Interviewer: What is the target?

Designer: A gamma-glutamylcyclotransferase from a Chloroflexia bacterium, or possibly one domain of it. The binder is an antibody Fv.

Interviewer: Here is the target sequence: MTDDSNTYGFLFGADMEPGKIRRNPLTSESRFVSIGSISPTSVTEVGLLLPEVDEIWGLVVTLPRADSTLNYPRTSVTLRSGTVVQAALLTDTASFGTVEDIVAEAYYWELPRAWREALEGKADT

And here is the starting antibody: VH: EVQLVESGGGLVQPGGSLRLSCAASEFTIDDYHMSWVRQAPGKGLEWVSVIKDDDSIYYADSVKGRFTISRDSSKNTLYLQMNSLRAEDTAVYYCARGFAGIPFFYWGQGTLVTVSS VL: DIQMTQPPSPLFASVGDRVTITCRASQSIKYNLAWYQQKPGKAPKLLIYKAFMLLSGVPSRFSGSGSETEFTLTISSLQPDDFATYYCQQLKSSPRTFGQGTKVEIK

In silico complex, binder last:
Amino acid sequence: MTDDSNTYGFLFGADMEPGKIRRNPLTSESRFVSIGSISPTSVTEVGLLLPEVDEIWGLVVTLPRADSTLNYPRTSVTLRSGTVVQAALLTDTASFGTVEDIVAEAYYWELPRAWREALEGKADT
Amino acid sequence: EVQLVESGGGLVQPGGSLRLSCAASEFTIDDYHMSWVRQAPGKGLEWVSVIKDDDSIYYADSVKGRFTISRDSSKNTLYLQMNSLRAEDTAVYYCARGFAGIPFFYWGQGTLVTVSS
Amino acid sequence: DIQMTQPPSPLFASVGDRVTITCRASQSIKYNLAWYQQKPGKAPKLLIYKAFMLLSGVPSRFSGSGSETEFTLTISSLQPDDFATYYCQQLKSSPRTFGQGTKVEIK
């Protein structure tokens, strides 16, 4: 199945901030697809920052310039629908930000309640 | 495919009551923010009410105290109980699923409520 | 509640025109704005999410910009299929209010 002519990208943490998406040439022309999750083993650095999470939630986009992602690792992303796609992991250790950034973007993008609560513990929101 | 089907609209006299239903398929309504949006004939969209995935509920000022949003998880159905209806409540009422991060914002086909003596 | 204001309707335009529709929020909503297209007798269709992100399948002639309180939907070269009414909606807080709508009509 030669099916996917679009390149998917996965964004996490501070890279999900709308102004940052707009200013980054890699993502400024991206199109929204869904929210989605990846395994913590796909991004060991996030696992060290956010201990004890079962999955990492972020944004899934299509990128019109597929060749601009050649130097990015690929990861399996489970979309909100349950569909699994391969995406360029656009977030790295230099760019995903602090826990506060991750929490702020989780609220802006209304990521799943269980994820938001995991980031803040059992605190009510 | 995701479907939202509204029902329960009709003609009612001022001061009367109606209950609208929105049957959802292919997703569990408890996992999403579910909204009612209305549109008076020839007019714009007006957000009426939401029940969020955390069960919090909000209303537009124009309907507060008269309308009640609810859901029945066992029937996967959203409701809007409309009491003390007024002529200005005449509109097509849409059920909509709104949750950030979901690429398709789904709307039903709408159900017409006419409040006229 | 956050009020959303759009310019008076209708806005007259010809095929090929650059069309700009504005939307103003009564308080800062950052990027929490959606744009919808609605044709007569149809439910609205989401075009743009979070002020600037086009949904997959939306033609590239559509673009969104702005933040905080001032937002713009631009159609770079109007096509026959684009004659419709356009609504903005704030997504920051409930109730998630709509603007009054801007109808784009043939000149």

Where is the site?

Designer: It spans a helix bearing Pro18, Gly19, Ile21 and Arg22, a strand through Arg31 and Phe32, and the stretch from Tyr108 to Arg116, with neighbouring loops. Numbering is sequential along each chain rather than by an antibody scheme. Every structure and outcome here is a model's prediction, plausible but untested by experiment.

Interviewer: What happens to affinity when light-chain leucine 55 is changed to tryptophan?

Designer: Predicted affinity falls sharply. In the starting design, this CDR-L2 leucine hydrogen-bonds through its backbone to the target's Arg31. With tryptophan, the model finds no convincing way to dock the antibody. The large ring may disturb the loop shape that presents that backbone.

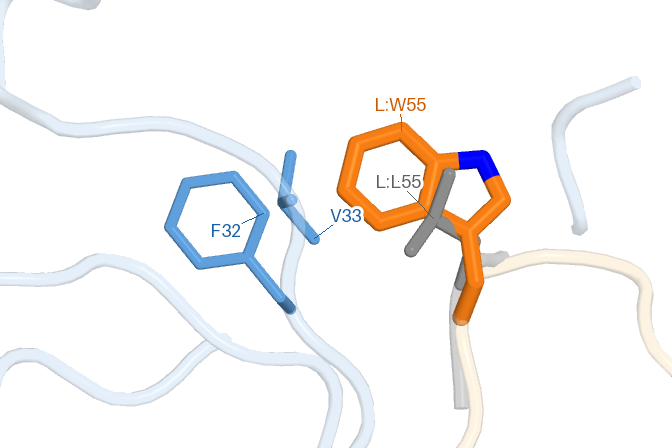
Light-chain leucine 55 to tryptophan near target Phe32 and Val33, with the old side chain gray, the new one orange and target residues blue. Only one of the repeated predictions is pictured each time, with dashes for its possible hydrogen bonds; a bond that most other predictions lack is treated as absent in the text.

Interviewer: Would you expect light-chain tyrosine 49 to arginine to destabilise the complex?

Designer: Yes, it is likely destabilised, and severely. This framework tyrosine rests against the target's Phe32 and Trp109, while the arginine mutant has no reliable placement. A long, charged side chain probably fits poorly against those rings.

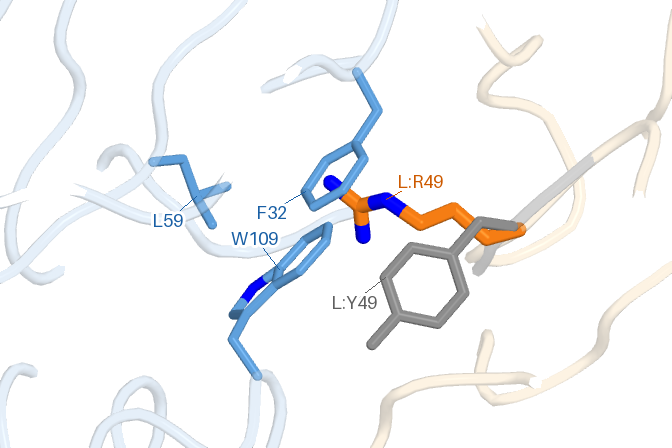
Light-chain tyrosine 49 to arginine, overlaid on the earlier design's pose, with target Phe32, Leu59 and Trp109.

Interviewer: How does light-chain tyrosine 31 to valine change binding?

Designer: It is predicted to erode binding badly. The CDR-L1 tyrosine lies across the target's Pro18, Gly19 and Arg22, and with valine the docking becomes uncertain. Glycine leaves a flat patch on a helix that a ring can cover, and a short, branched side chain presumably cannot reach it.

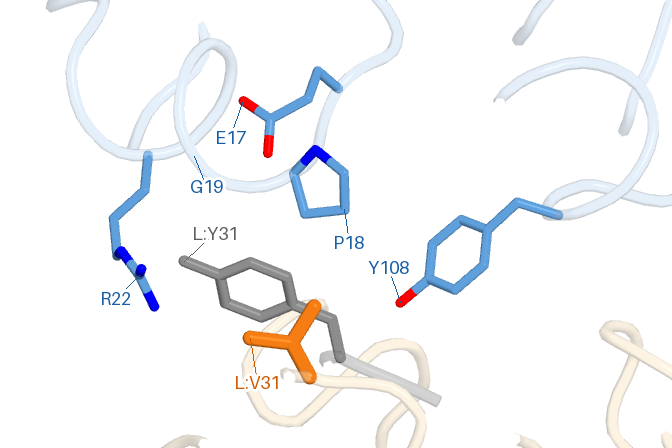
Light-chain tyrosine 31 to valine, with target Pro18, Gly19, Arg22 and their neighbours.

Interviewer: What does light-chain tyrosine 49 to tryptophan do to affinity?

Designer: Predicted affinity drops steeply. The tyrosine's contacts with target Phe32 and Trp109 give way to an arrangement the model cannot settle. Tryptophan is aromatic too, so I suspect that room is limited here. The starting antibody remains the working design.

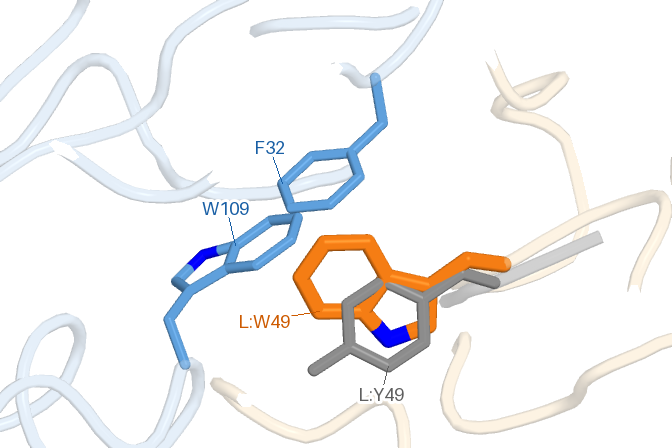
Light-chain tyrosine 49 to tryptophan, with target Phe32 and Trp109.

Interviewer: Would light-chain asparagine 32 to aspartate destabilise the complex?

Designer: No, it is likely stabilised, and this mutant becomes the working design. The CDR-L1 asparagine only grazes the target's Tyr108, whereas aspartate sits against it and forms a hydrogen bond. A carboxylate is a good acceptor for a tyrosine hydroxyl and adds no bulk. Elsewhere, heavy-chain Asp31 gains a backbone hydrogen bond to target Arg80, which may also contribute.

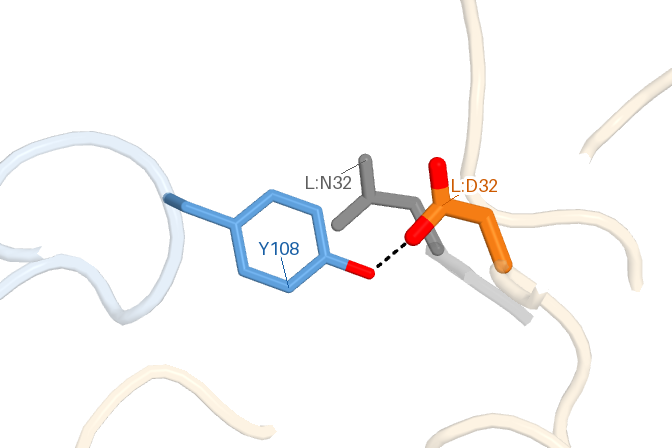
Light-chain asparagine 32 to aspartate, with target Tyr108.

Interviewer: How does heavy-chain phenylalanine 99 to aspartate affect binding?

Designer: It boosts predicted binding, so it joins the working design. The CDR-H3 phenylalanine leans on the target's Ser34, a small polar residue with little to offer a ring. Aspartate instead forms a salt bridge with target Arg80, which appears to be the better match.

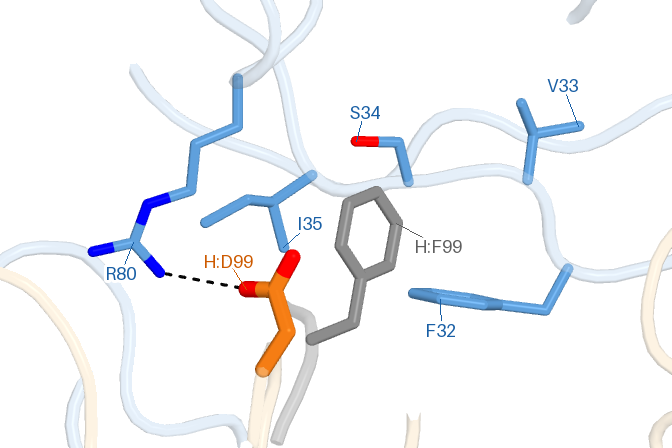
Heavy-chain phenylalanine 99 to aspartate, with target Arg80 and the stretch from Phe32 to Ile35.

Interviewer: What happens to affinity with heavy-chain isoleucine 102 to glycine?

Designer: Predicted affinity rises, and the mutation is carried forward. This CDR-H3 isoleucine touches the target's Phe32, while glycine merely brushes Glu110, so the contacts don't explain the gain. Glycine allows backbone angles that isoleucine cannot adopt, and perhaps that lets the loop settle better.

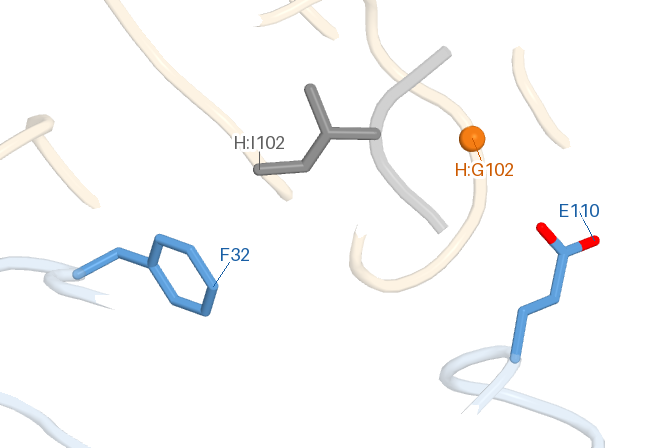
Heavy-chain isoleucine 102 to glycine, with target Phe32 and Glu110.

Interviewer: Would you expect heavy-chain histidine 33 to asparagine to destabilise the complex?

Designer: No, stability likely stays about the same. Either residue at this CDR-H1 position hydrogen-bonds to the target's Glu110, so an amide seems to serve as well as an imidazole. The working design keeps histidine.

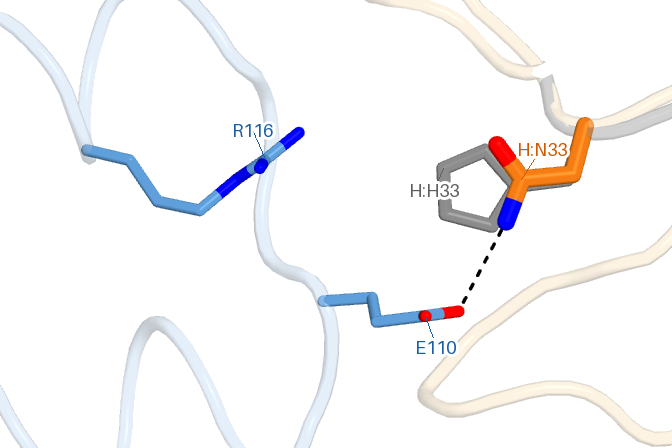
Heavy-chain histidine 33 to asparagine, with target Glu110 and Arg116.

Interviewer: How does light-chain methionine 53 to tyrosine change binding?

Designer: It greatly erodes predicted binding, so methionine stays. The CDR-L2 methionine contacts the target's Phe32. Tyrosine also reaches Ile21, Ser30, Arg31, Val61 and Trp109, and hydrogen-bonds to Ser30. But light-chain Tyr31 loses touch with target Gly19, light-chain Lys50 loses its hydrogen bond to target Tyr108, and light-chain Leu55 loses its backbone bond to target Arg31. The rigid ring seems to wedge itself in at the expense of the surrounding fit.

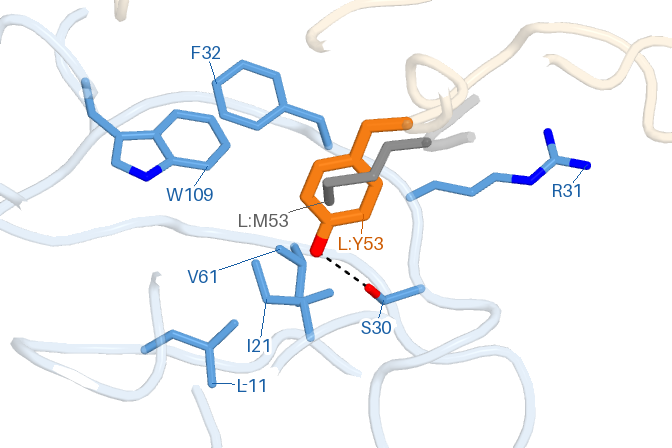
Light-chain methionine 53 to tyrosine, among target residues including Ile21, Ser30, Phe32, Val61 and Trp109.

Interviewer: What does light-chain tyrosine 49 to threonine do to affinity?

Designer: Predicted affinity rises, and threonine enters the working design. It keeps the tyrosine's contact with target Phe32 but gives up Trp109. Heavy-chain Ala100 now meets Trp109, and light-chain Lys50 gains contact with target Pro18. Taken with the arginine and tryptophan mutants, this suggests a crowded position where a smaller residue lets its neighbours close in.

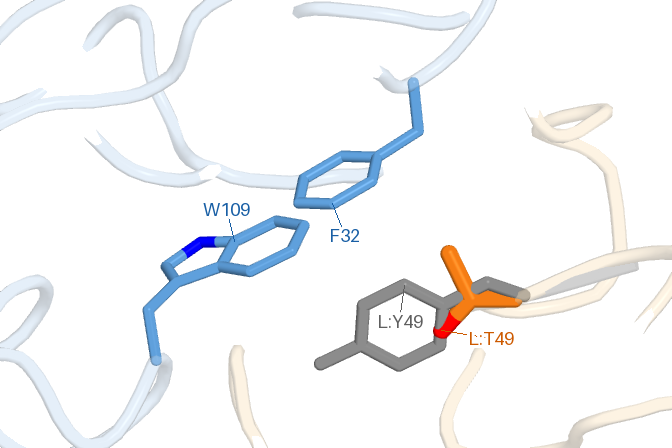
Light-chain tyrosine 49 to threonine, with target Phe32 and Trp109.

Interviewer: Would light-chain serine 56 to glutamate destabilise the complex?

Designer: No, stability is likely little changed, and serine stays. Both residues at this CDR-L2 position make a backbone-to-backbone hydrogen bond with the target's Phe32 and touch Val33. Glutamate also reaches target Thr62, to no evident benefit. The backbone probably does most of the work.

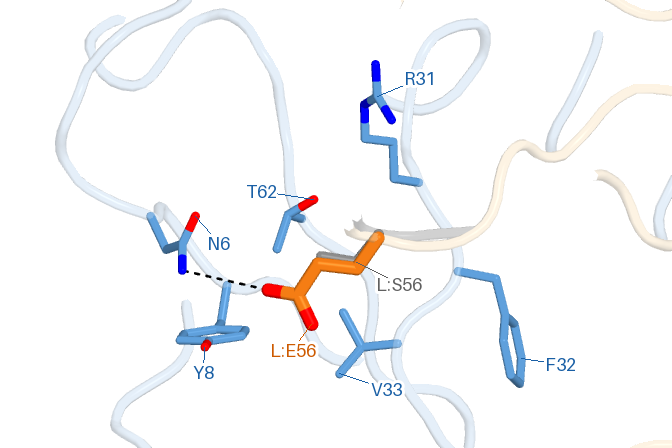
Light-chain serine 56 to glutamate, with target residues including Phe32, Val33 and Thr62.

Interviewer: How does heavy-chain phenylalanine 105 to glutamine affect binding?

Designer: It leaves predicted binding roughly as is. The CDR-H3 phenylalanine rests on the target's Phe32, while glutamine makes no lasting contact. Other residues also cover Phe32, which may make this ring dispensable. With nothing gained, the working design keeps phenylalanine.

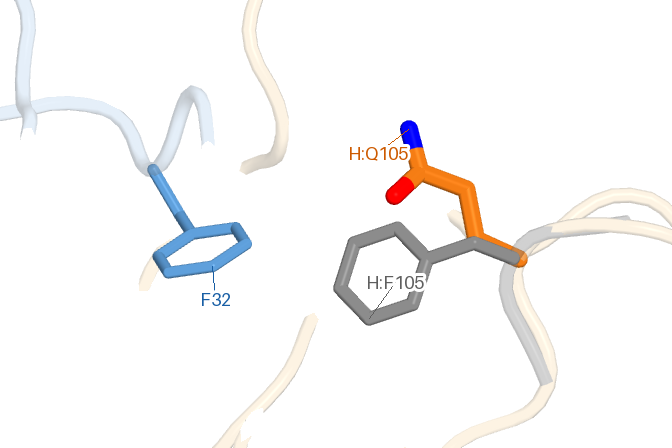
Heavy-chain phenylalanine 105 to glutamine, with target Phe32.

Interviewer: What happens to affinity with light-chain arginine 96 to histidine?

Designer: Predicted affinity holds about steady, and arginine is retained. This CDR-L3 arginine forms a salt bridge with the target's Glu110, whereas the shorter histidine has no consistent partner on the target. The bridge may be worth little overall, since pairing charges also costs them their contact with water.

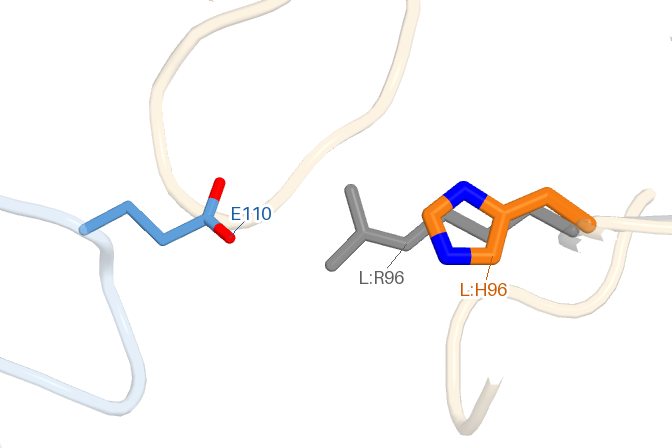
Light-chain arginine 96 to histidine, with target Glu110.

Interviewer: Would you expect light-chain lysine 50 to methionine to destabilise the complex?

Designer: No, stability likely stays much the same, so lysine remains. In CDR-L2, it lies against the target's Pro18, Tyr108 and Trp109 and hydrogen-bonds to Tyr108. Methionine loses the bond but keeps the packing, suggesting that a long, flexible chain matters more than the charged tip.

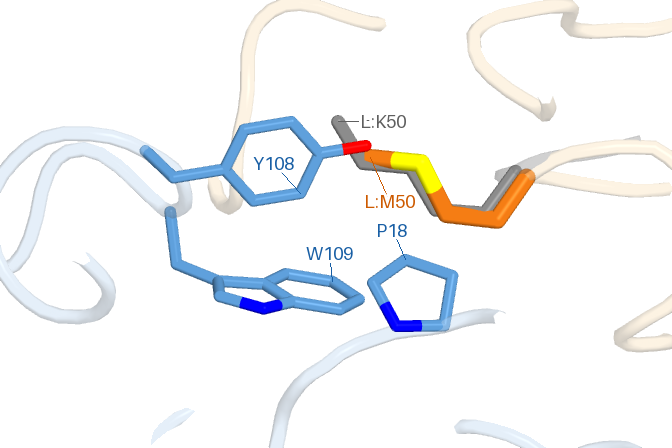
Light-chain lysine 50 to methionine, with target Pro18, Tyr108 and Trp109.

Interviewer: How does heavy-chain alanine 100 to lysine change binding?

Designer: It is expected to erode binding severely, so alanine stays. The CDR-H3 alanine nestles against the target's Phe32 and Trp109, while lysine only skims Tyr107. Heavy-chain Asp31, Tyr32 and Asp99 all lose target Arg80. That Asp31 makes a backbone hydrogen bond to target Arg116 instead, and heavy-chain Tyr32 and Arg97 meet target Glu110, the latter through a salt bridge. Lysine probably cannot fit the alanine's space and forces the antibody to shift.

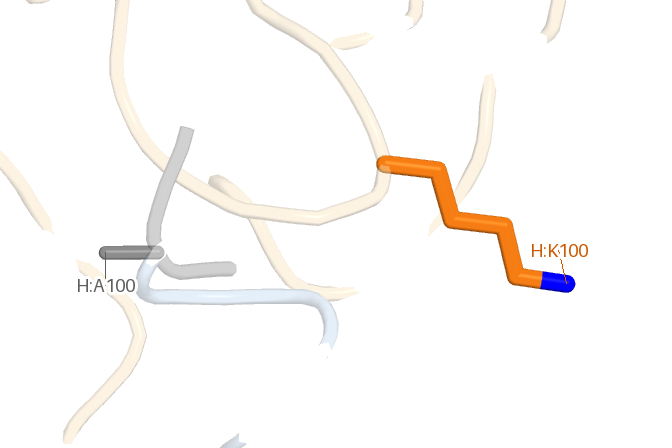
Heavy-chain alanine 100 to lysine, with the earlier binder overlaid on the new pose and no target residue near enough to draw.

Interviewer: Which design comes out best overall?

Designer: The one combining light-chain Asp32 and Thr49 with heavy-chain Asp99 and Gly102. It is predicted to bind far better than the starting antibody, and its interface is modelled with confidence.

Its sequence is: VH: EVQLVESGGGLVQPGGSLRLSCAASEFTIDDYHMSWVRQAPGKGLEWVSVIKDDDSIYYADSVKGRFTISRDSSKNTLYLQMNSLRAEDTAVYYCARGDAGGPFFYWGQGTLVTVSS VL: DIQMTQPPSPLFASVGDRVTITCRASQSIKYDLAWYQQKPGKAPKLLITKAFMLLSGVPSRFSGSGSETEFTLTISSLQPDDFATYYCQQLKSSPRTFGQGTKVEIK

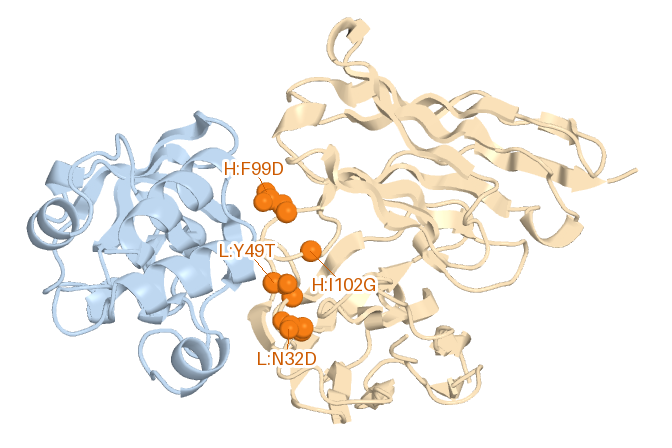
The whole final complex, with the target pale blue, the binder pale orange and side chains that differ from the start as orange spheres.

Interviewer: So what does this target want from a binder?

Designer: The predictions favor a close fit around its Phe32 and Trp109, with small residues at light-chain 49 and heavy-chain 100, glycine at heavy-chain 102, and flexible methionine at light-chain 53. Light-chain Leu54, Leu55, Ser56 and Val58 supply backbone hydrogen bonds to target Arg31 and Phe32. The helix around target Pro18 is covered by the rings of light-chain Tyr31 and Phe52, with a long side chain at light-chain 50.

For polar partners, they favor aspartate at light-chain 32 for target Tyr108 and at heavy-chain 99 for target Arg80. Heavy-chain Asp53 pairs with target Arg116 throughout, though it is never varied, and target Glu110 accepts histidine or asparagine at heavy-chain 33. Light-chain 56 and 96 and heavy-chain 105 tolerate the changes tried.

They argue against shrinking light-chain Tyr31 to valine, and against adding bulk at light-chain 49, 53 or 55 or heavy-chain 100, even when a larger side chain touches more of the target.